User: The target is a GCN5-related N-acetyltransferase from Actinomycetes.

Target sequence: MADRARLLSRYRELVLDELPRQARAEGWVVTADHCFGRIVLDHAVQARWYDVLDRRRSPAFAQLDDDRLAAAVALAERIAAEGDPLLRELDAQSLAWRGKRAGGRARPA

Starting minibinder sequence: PSLIARVAREDPLVFEAIVRLINKYLDKGLSPKIEEELINIVMEYIKQDAFIDAKGISREEVRKMIREIFSHLKSGVITVSKDQFVSYPLSLAQ

Predicted complex (target, then binder):
Amino acid sequence: MADRARLLSRYRELVLDELPRQARAEGWVVTADHCFGRIVLDHAVQARWYDVLDRRRSPAFAQLDDDRLAAAVALAERIAAEGDPLLRELDAQSLAWRGKRAGGRARPA
Amino acid sequence: PSLIARVAREDPLVFEAIVRLINKYLDKGLSPKIEEELINIVMEYIKQDAFIDAKGISREEVRKMIREIFSHLKSGVITVSKDQFVSYPLSLAQ
Repeated sequence: MADRARLLSRYRELVLDELPRQARAEGWVVTADHCFGRIVLDHAVQARWYDVLDRRRSPAFAQLDDDRLAAAVALAERIAAEGDPLLRELDAQSLAWRGKRAGGRARPA
Repeated sequence: PSLIARVAREDPLVFEAIVRLINKYLDKGLSPKIEEELINIVMEYIKQDAFIDAKGISREEVRKMIREIFSHLKSGVITVSKDQFVSYPLSLAQ
């Protein structure tokens, strides 16, 4: 049984604080909390999260069911432990779901 | 067309991140040193964003956006809950 309140708190600690701080100290491929949010949310729903969650309701992570929230937290913990190599892989997949390539913008109109 | 409207419309996650960042200083206020630090951080947020084209966004536009968001937080037009819910009227994204 996952304790949802603990999972929400852990998500906030990792995604909004610990990961951005670690990323800045170590020079990771992304360092802003919204980039970690994009990556973790996309992977939790296995798609562009805008297609599954309501982008007009804040915060998006509170819209995840317990299983997806637990998966998001577990992924964030893996990023903290494994660092930039894992993050680069996850970032590339997140951008691919959106039709983008690493370091680029959306595909040409 | 304000930078707030562009950012909130193009990437709500980065808009929420900027709001949460500024909200941390609501009780302290925006001293010139804090404001310059926030400008640096927000410029980096926008640079890293997958959706917002950072070309042509000046430090002065960012300063104006920070001041506008701070004012909205002080007045309660924009709020951040203890659970990190950012609430704002849709008119800000237009």

Every structure and outcome here is a computed prediction, and none is measured.

What does arginine in place of the binder's Ala17 do?

Expert: This mutant comes out behind the starting design in the prediction. Ala17, in helix 2, only grazes the target's Asp33 and His34, and with arginine the binder has no reliable placement. The long side chain may lack room, even with an acidic neighbour on offer.

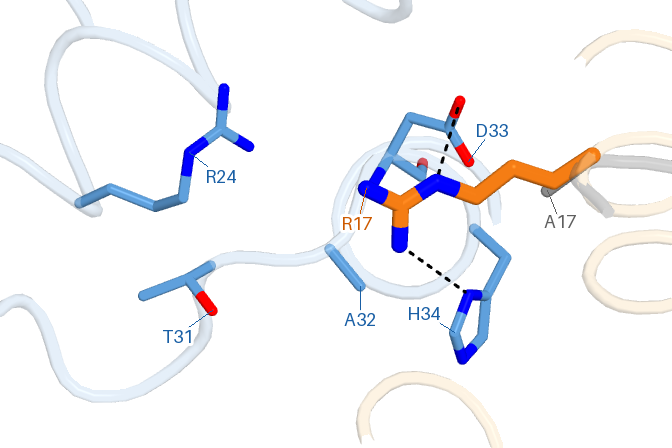
Arginine (orange) in place of the binder's Ala17 (gray), with target residues in blue, including Asp33 and His34. Only one of the repeated predictions is pictured each time, with dashes for its possible hydrogen bonds; some don't hold up in repeat predictions, and the text doesn't count them.

User: And isoleucine in place of the binder's Arg20?

Expert: That is predicted to weaken binding. From helix 2, Arg20 lies against the target's Leu16 and forms a salt bridge with its Asp33. The mutant's bound arrangement is uncertain, but isoleucine cannot supply that charge pairing, which probably accounts for the loss.

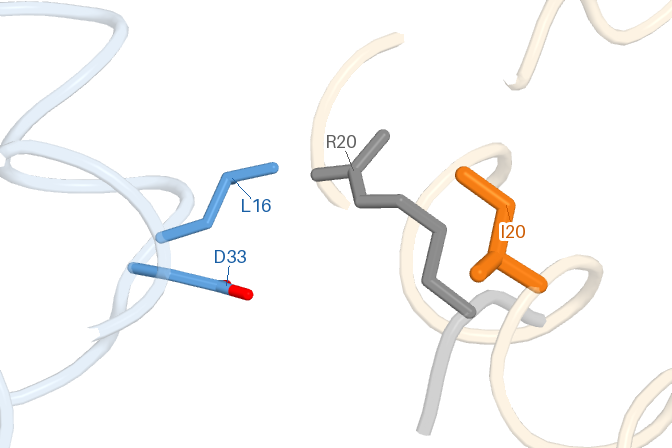
Isoleucine in place of the binder's Arg20, with the target's Leu16 and Asp33.

User: What about threonine in place of the binder's Asp53?

Expert: It comes out about level in the prediction. Neither residue keeps a lasting contact with the target from this loop position, so the starting design remains the running best.

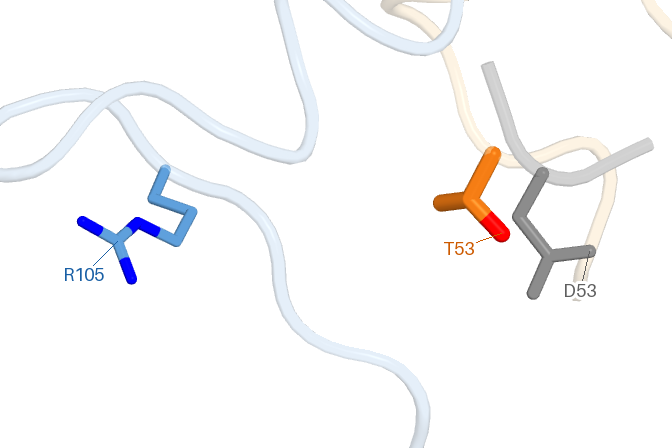
Threonine in place of the binder's Asp53, with the target's Arg105.

User: How does arginine fare in place of the binder's Tyr45?

Expert: The prediction puts it behind. Tyr45, in helix 3, rests against the target's Ala32 and His34, and its backbone hydrogen-bonds to that histidine. With arginine, no dependable complex emerges. The aromatic ring may provide a flat surface that a flexible, charged chain cannot match.

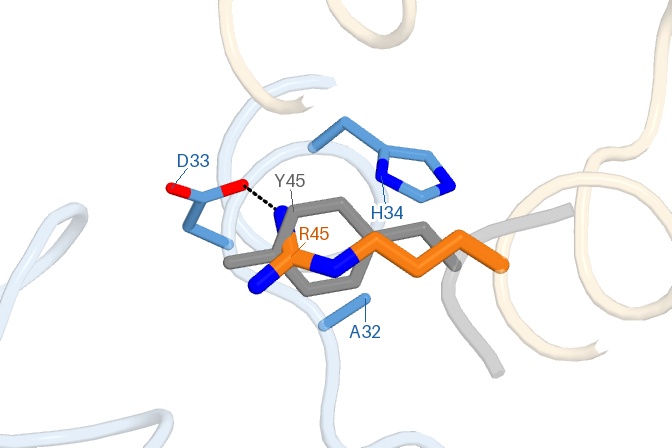
Arginine in place of the binder's Tyr45, with the target's Ala32, Asp33 and His34.

User: What happens with lysine in place of the binder's Ala17?

Expert: Binding is predicted to weaken. Alanine's faint contact with the target's Asp33 and His34 gives way to an unresolved interface. Like arginine, lysine is long and positive, and crowding is again a plausible cause.

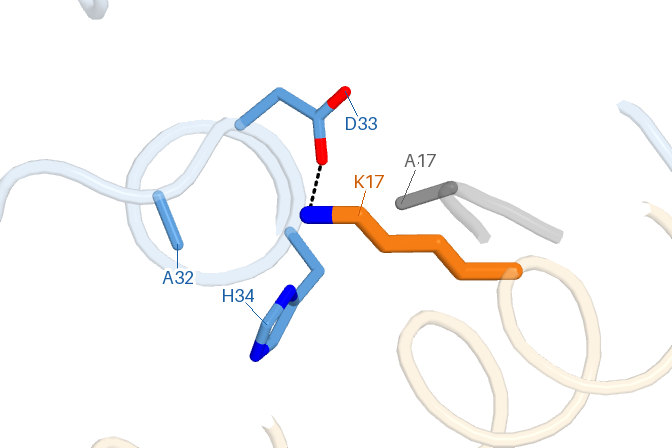
Lysine in place of the binder's Ala17, with the target's Ala32, Asp33 and His34.

User: And asparagine in place of that same Ala17?

Expert: It also comes out behind in the prediction, leaving the binder's position in doubt. Asparagine is neutral, so positive charge cannot be the whole problem beside the target's Asp33 and His34.

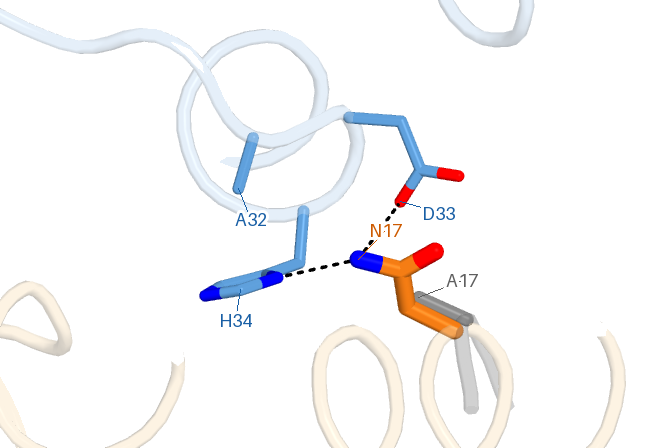
Asparagine in place of the binder's Ala17, with the target's Ala32, Asp33 and His34.

User: What about isoleucine in place of the binder's Ala17?

Expert: This too is predicted to weaken binding, and it yields no trustworthy bound structure. Charged, polar and hydrophobic replacements have all trailed alanine, which suggests that space near the target's Asp33 and His34 is tight.

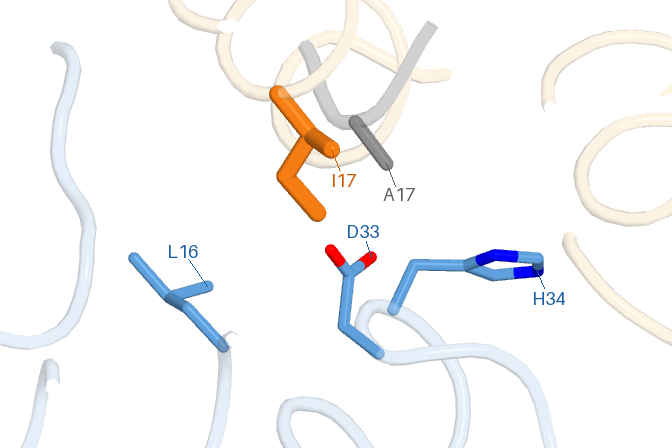
Isoleucine in place of the binder's Ala17, with the target's Leu16, Asp33 and His34.

User: What does serine in place of the binder's Asp49 do?

Expert: It comes out ahead in the prediction and becomes the running best. Asp49, in a loop, hydrogen-bonds to the target's His34, whereas serine only brushes that residue and the target's Lys100. The gains appear elsewhere: the binder's Glu10 makes a backbone hydrogen bond to target Tyr50, its Pro12 meets target Arg55, and its Gln48 meets target Cys35. A smaller, neutral residue may let the surrounding interface settle more closely.

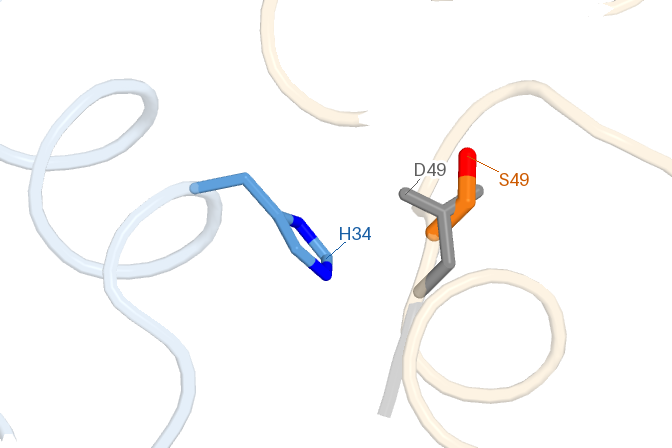
Serine in place of the binder's Asp49, with the target's His34.

User: With Ser49 kept, what about glutamine in place of the binder's Glu16?

Expert: That mutant falls far behind in the prediction. Glu16, in helix 2, hydrogen-bonds to the target's Ser58, and with glutamine the binder cannot be placed with any certainty. The side chains are nearly the same size, so the charged carboxylate seems to be what matters.

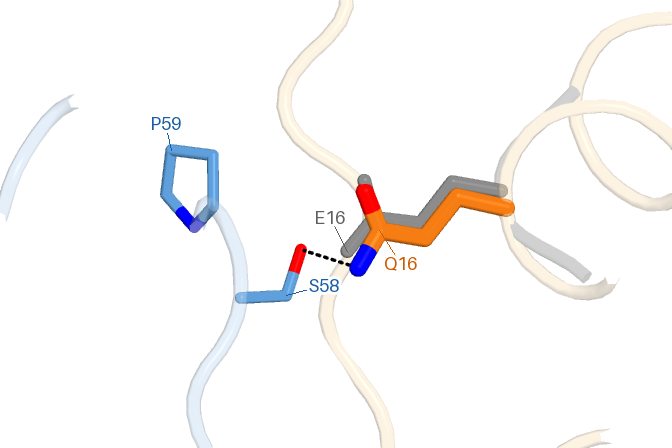
Glutamine in place of the binder's Glu16, with the target's Ser58 and Pro59.

User: And asparagine in place of that Glu16?

Expert: It is predicted to weaken binding greatly, again with no clear bound arrangement. Asparagine has less reach toward the target's Ser58, but since glutamine also fares badly, the missing carboxylate is the likelier shared cause.

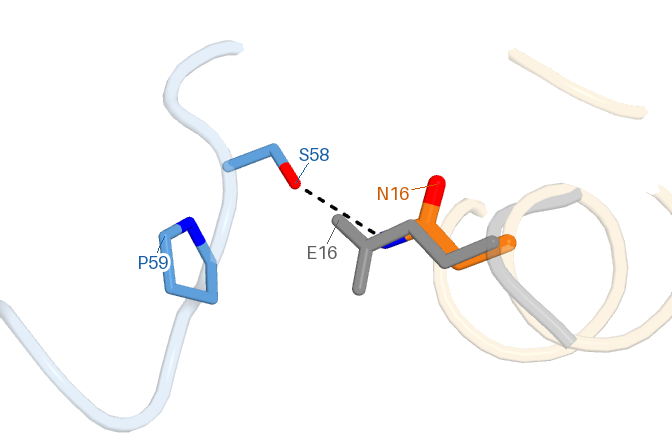
Asparagine in place of the binder's Glu16, with the target's Ser58 and Pro59.

User: How does tyrosine do in place of the binder's Gln48?

Expert: The prediction puts it far behind. In the running best, this helix 3 glutamine nestles against the target's Cys35. The mutant gives no reliable contacts to compare, though a bulky, rigid ring may simply not fit there.

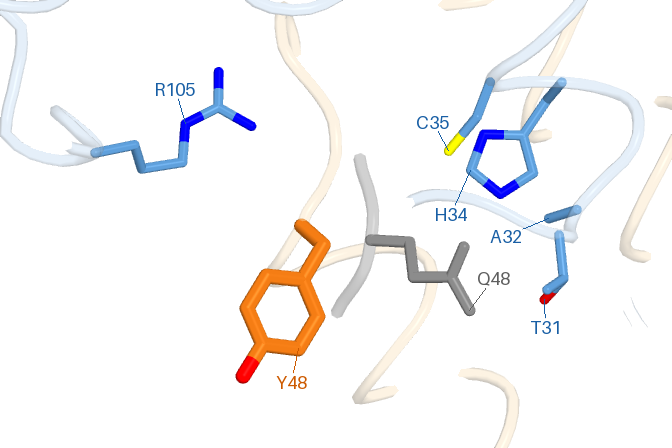
Tyrosine in place of the binder's Gln48, with target residues including Thr31, Ala32 and Cys35.

User: What about threonine in place of the binder's Leu13?

Expert: This substitution is predicted to weaken binding. Leu13 extends from helix 2 into a patch formed by the target's His34, Gly37, Leu41 and Trp49. Threonine leaves the complex poorly defined, probably because it is too short and polar to cover that largely nonpolar surface.

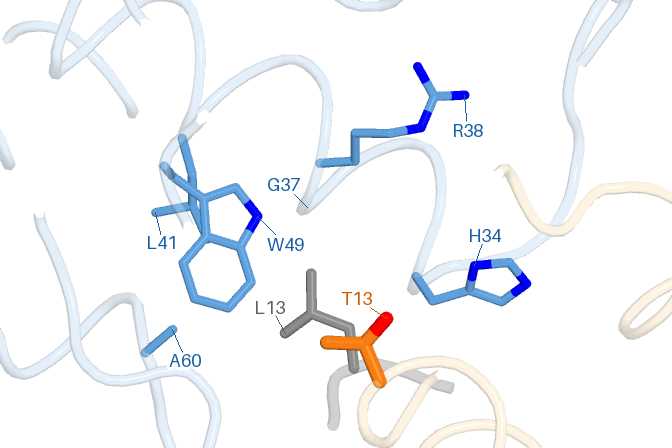
Threonine in place of the binder's Leu13, with target residues including His34, Gly37, Leu41 and Trp49.

User: And aspartate in place of the binder's Pro12?

Expert: It comes out behind by a wide margin in the prediction. Pro12, early in helix 2, leans on the target's Tyr50 and Arg55. Although aspartate could in principle pair with that arginine, no convincing complex appears. Proline's ring may both provide a contact surface and hold the start of the helix in shape.

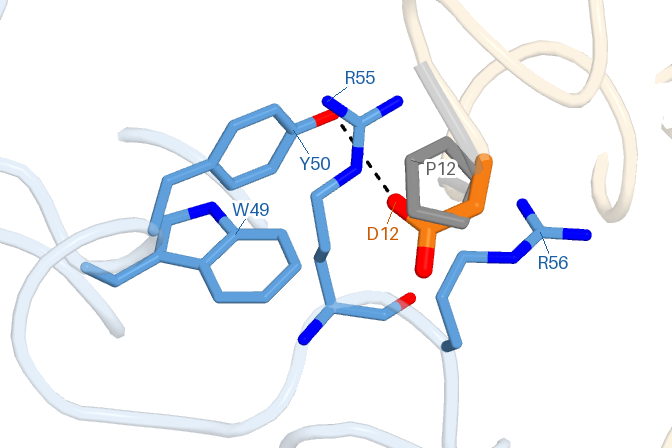
Aspartate in place of the binder's Pro12, with target residues including Tyr50 and Arg55.

User: What does leucine in place of the binder's Val14 do?

Expert: It is predicted to strengthen binding greatly, and Leu14 joins Ser49 in the running best. Both valine and leucine touch the target's His34 from helix 2. Elsewhere, the binder's Ala17 eases off that histidine and its Phe51 loses contact with target Arg48. These contacts do not explain so large a gain, though leucine's longer reach or greater preference for helices might contribute.

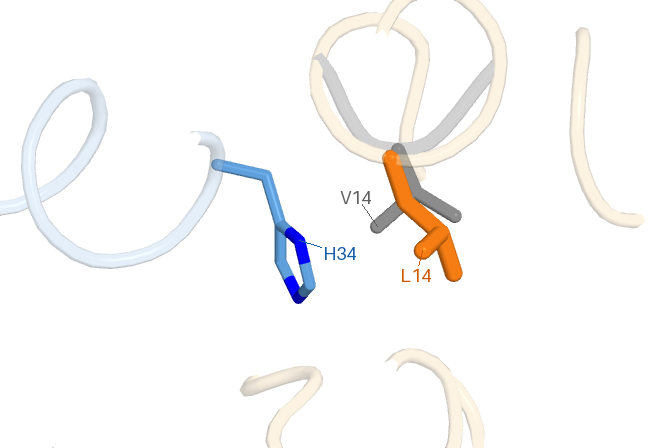
Leucine in place of the binder's Val14, with the target's His34.

User: How about aspartate in place of the binder's Phe85?

Expert: This mutant comes out ahead in the prediction, so Asp85 is carried forward. Phe85, in strand 2, lies against the target's Pro59 and Phe61, while aspartate instead forms a salt bridge with the target's Arg12. The binder's Asp83 gives up its own bridge to that arginine, and its Gln84 parts from target Leu16. Position 85 may be the better place from which to meet the positive charge.

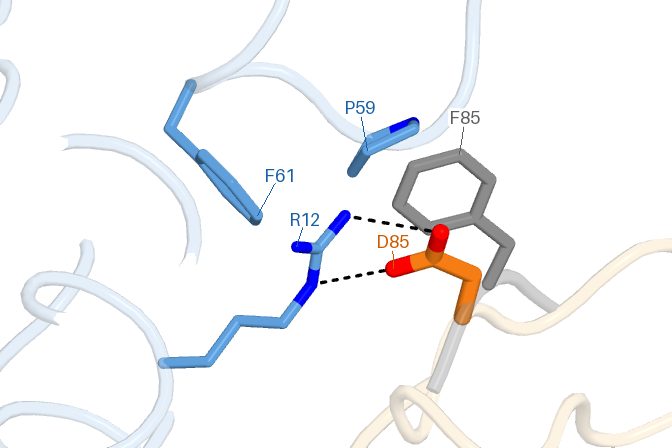
Aspartate in place of the binder's Phe85, with the target's Arg12, Pro59 and Phe61.

User: And glutamine in place of the binder's Leu13?

Expert: Binding is predicted to weaken sharply. Glutamine still touches the target's His34, Gly37 and Trp49, and adds a hydrogen bond to the backbone of its Arg38. However, contact with target Leu41 disappears, as does the backbone hydrogen bond from the binder's Val86 to target Ser58. As with threonine, a polar group seems ill suited to this patch, and the new bond may not repay the cost of burying it.

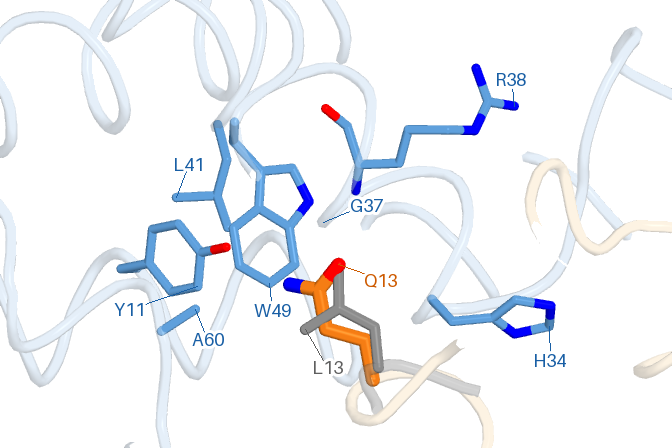
Glutamine in place of the binder's Leu13, with target residues including His34, Arg38, Leu41 and Trp49.

User: What happens with serine in place of the binder's Ala17?

Expert: Predicted binding is essentially unchanged, and the running best keeps alanine. Where alanine only skims the target, serine hydrogen-bonds to Asp33 and sits against His34, but the binder's Tyr45 loses its packing with that histidine. These changes may cancel out. Tolerance of serine fits the idea that this position needs a small residue.

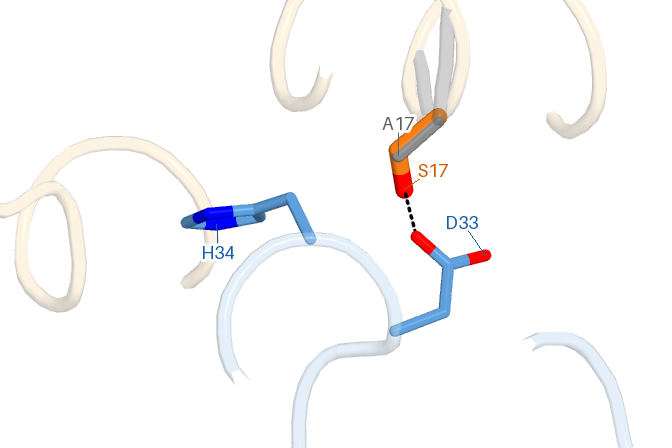
Serine in place of the binder's Ala17, with the target's Asp33 and His34.

User: What about glutamate in place of the binder's Phe51?

Expert: That is predicted to strengthen binding, and Glu51 enters the running best. From its loop, Phe51 rests against the target's Tyr50 and Arg98. Glutamate preserves those contacts and adds salt bridges with the target's Arg48 and Arg98, while the binder's Leu13 gains contact with target Arg38. An acid appears to suit this basic surface better than an aromatic ring.

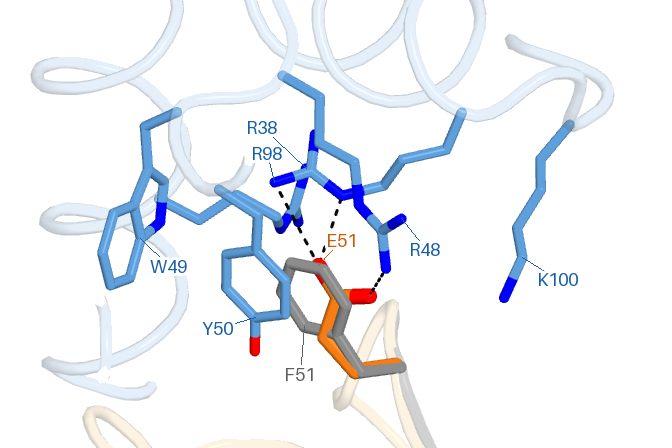
Glutamate in place of the binder's Phe51, with target residues including Arg48, Tyr50 and Arg98.

User: And isoleucine in place of the binder's Leu14?

Expert: It comes out behind in the prediction, so leucine stays. Either residue touches the target's His34, but the surroundings shift. The binder's Glu10 moves its backbone hydrogen bond from target Tyr50 to Arg55, and its Pro12 picks up target Trp49. Its Glu51 trades the salt bridge with target Arg48 for a hydrogen bond to target Tyr50, and its Gln48 loses a hydrogen bond to the backbone of target Ala32. Isoleucine, like valine, branches next to the backbone, a shape that may fit less well here.

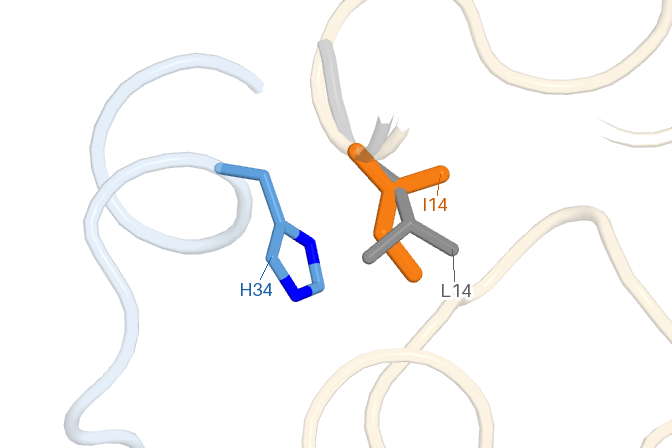
Isoleucine in place of the binder's Leu14, with the target's His34.

User: Which design is best overall?

Expert: The one with leucine in place of Val14, serine in place of Asp49, glutamate in place of Phe51 and aspartate in place of Phe85. It comes out far ahead of the starting design in the prediction, and its interface is modelled with confidence.

Final sequence: PSLIARVAREDPLLFEAIVRLINKYLDKGLSPKIEEELINIVMEYIKQSAEIDAKGISREEVRKMIREIFSHLKSGVITVSKDQDVSYPLSLAQ

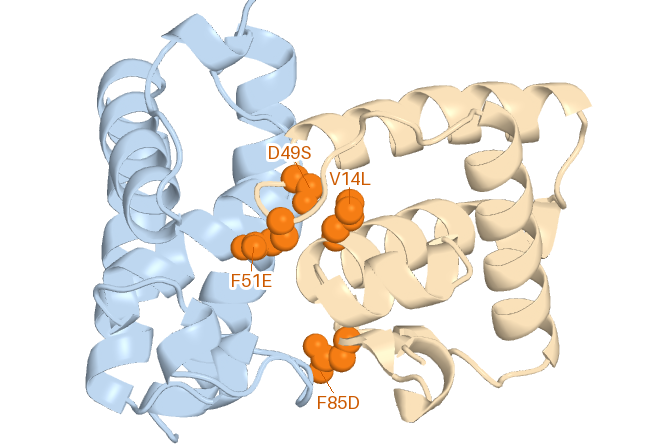
The whole final complex, with the target in pale blue, the binder in pale orange and the side chains that differ from the start as orange spheres.

User: What does this target want from a binder?

Expert: The predictions favor nonpolar residues early in the binder's helix 2: Pro12 against target Arg55, Leu13 in the patch around target Leu41 and Trp49, and Leu14 against target His34. Further along, they favor Glu16 for its bond to target Ser58, a small alanine or serine at 17, and Arg20 to pair with target Asp33.

In helix 3, the binder's aromatic Tyr45 and polar Gln48 cover the target's stretch from Thr31 to Cys35, and serine is preferred to aspartate at the following loop position, 49. Acids do better than phenylalanine at binder position 51, facing target Arg48 and Arg98, and at 85, facing target Arg12.

On the binder, the predictions argue against aspartate at 12, polar residues at 13, branching next to the backbone at 14, neutral amides at 16, larger side chains at 17, isoleucine at 20, arginine at 45 and tyrosine at 48.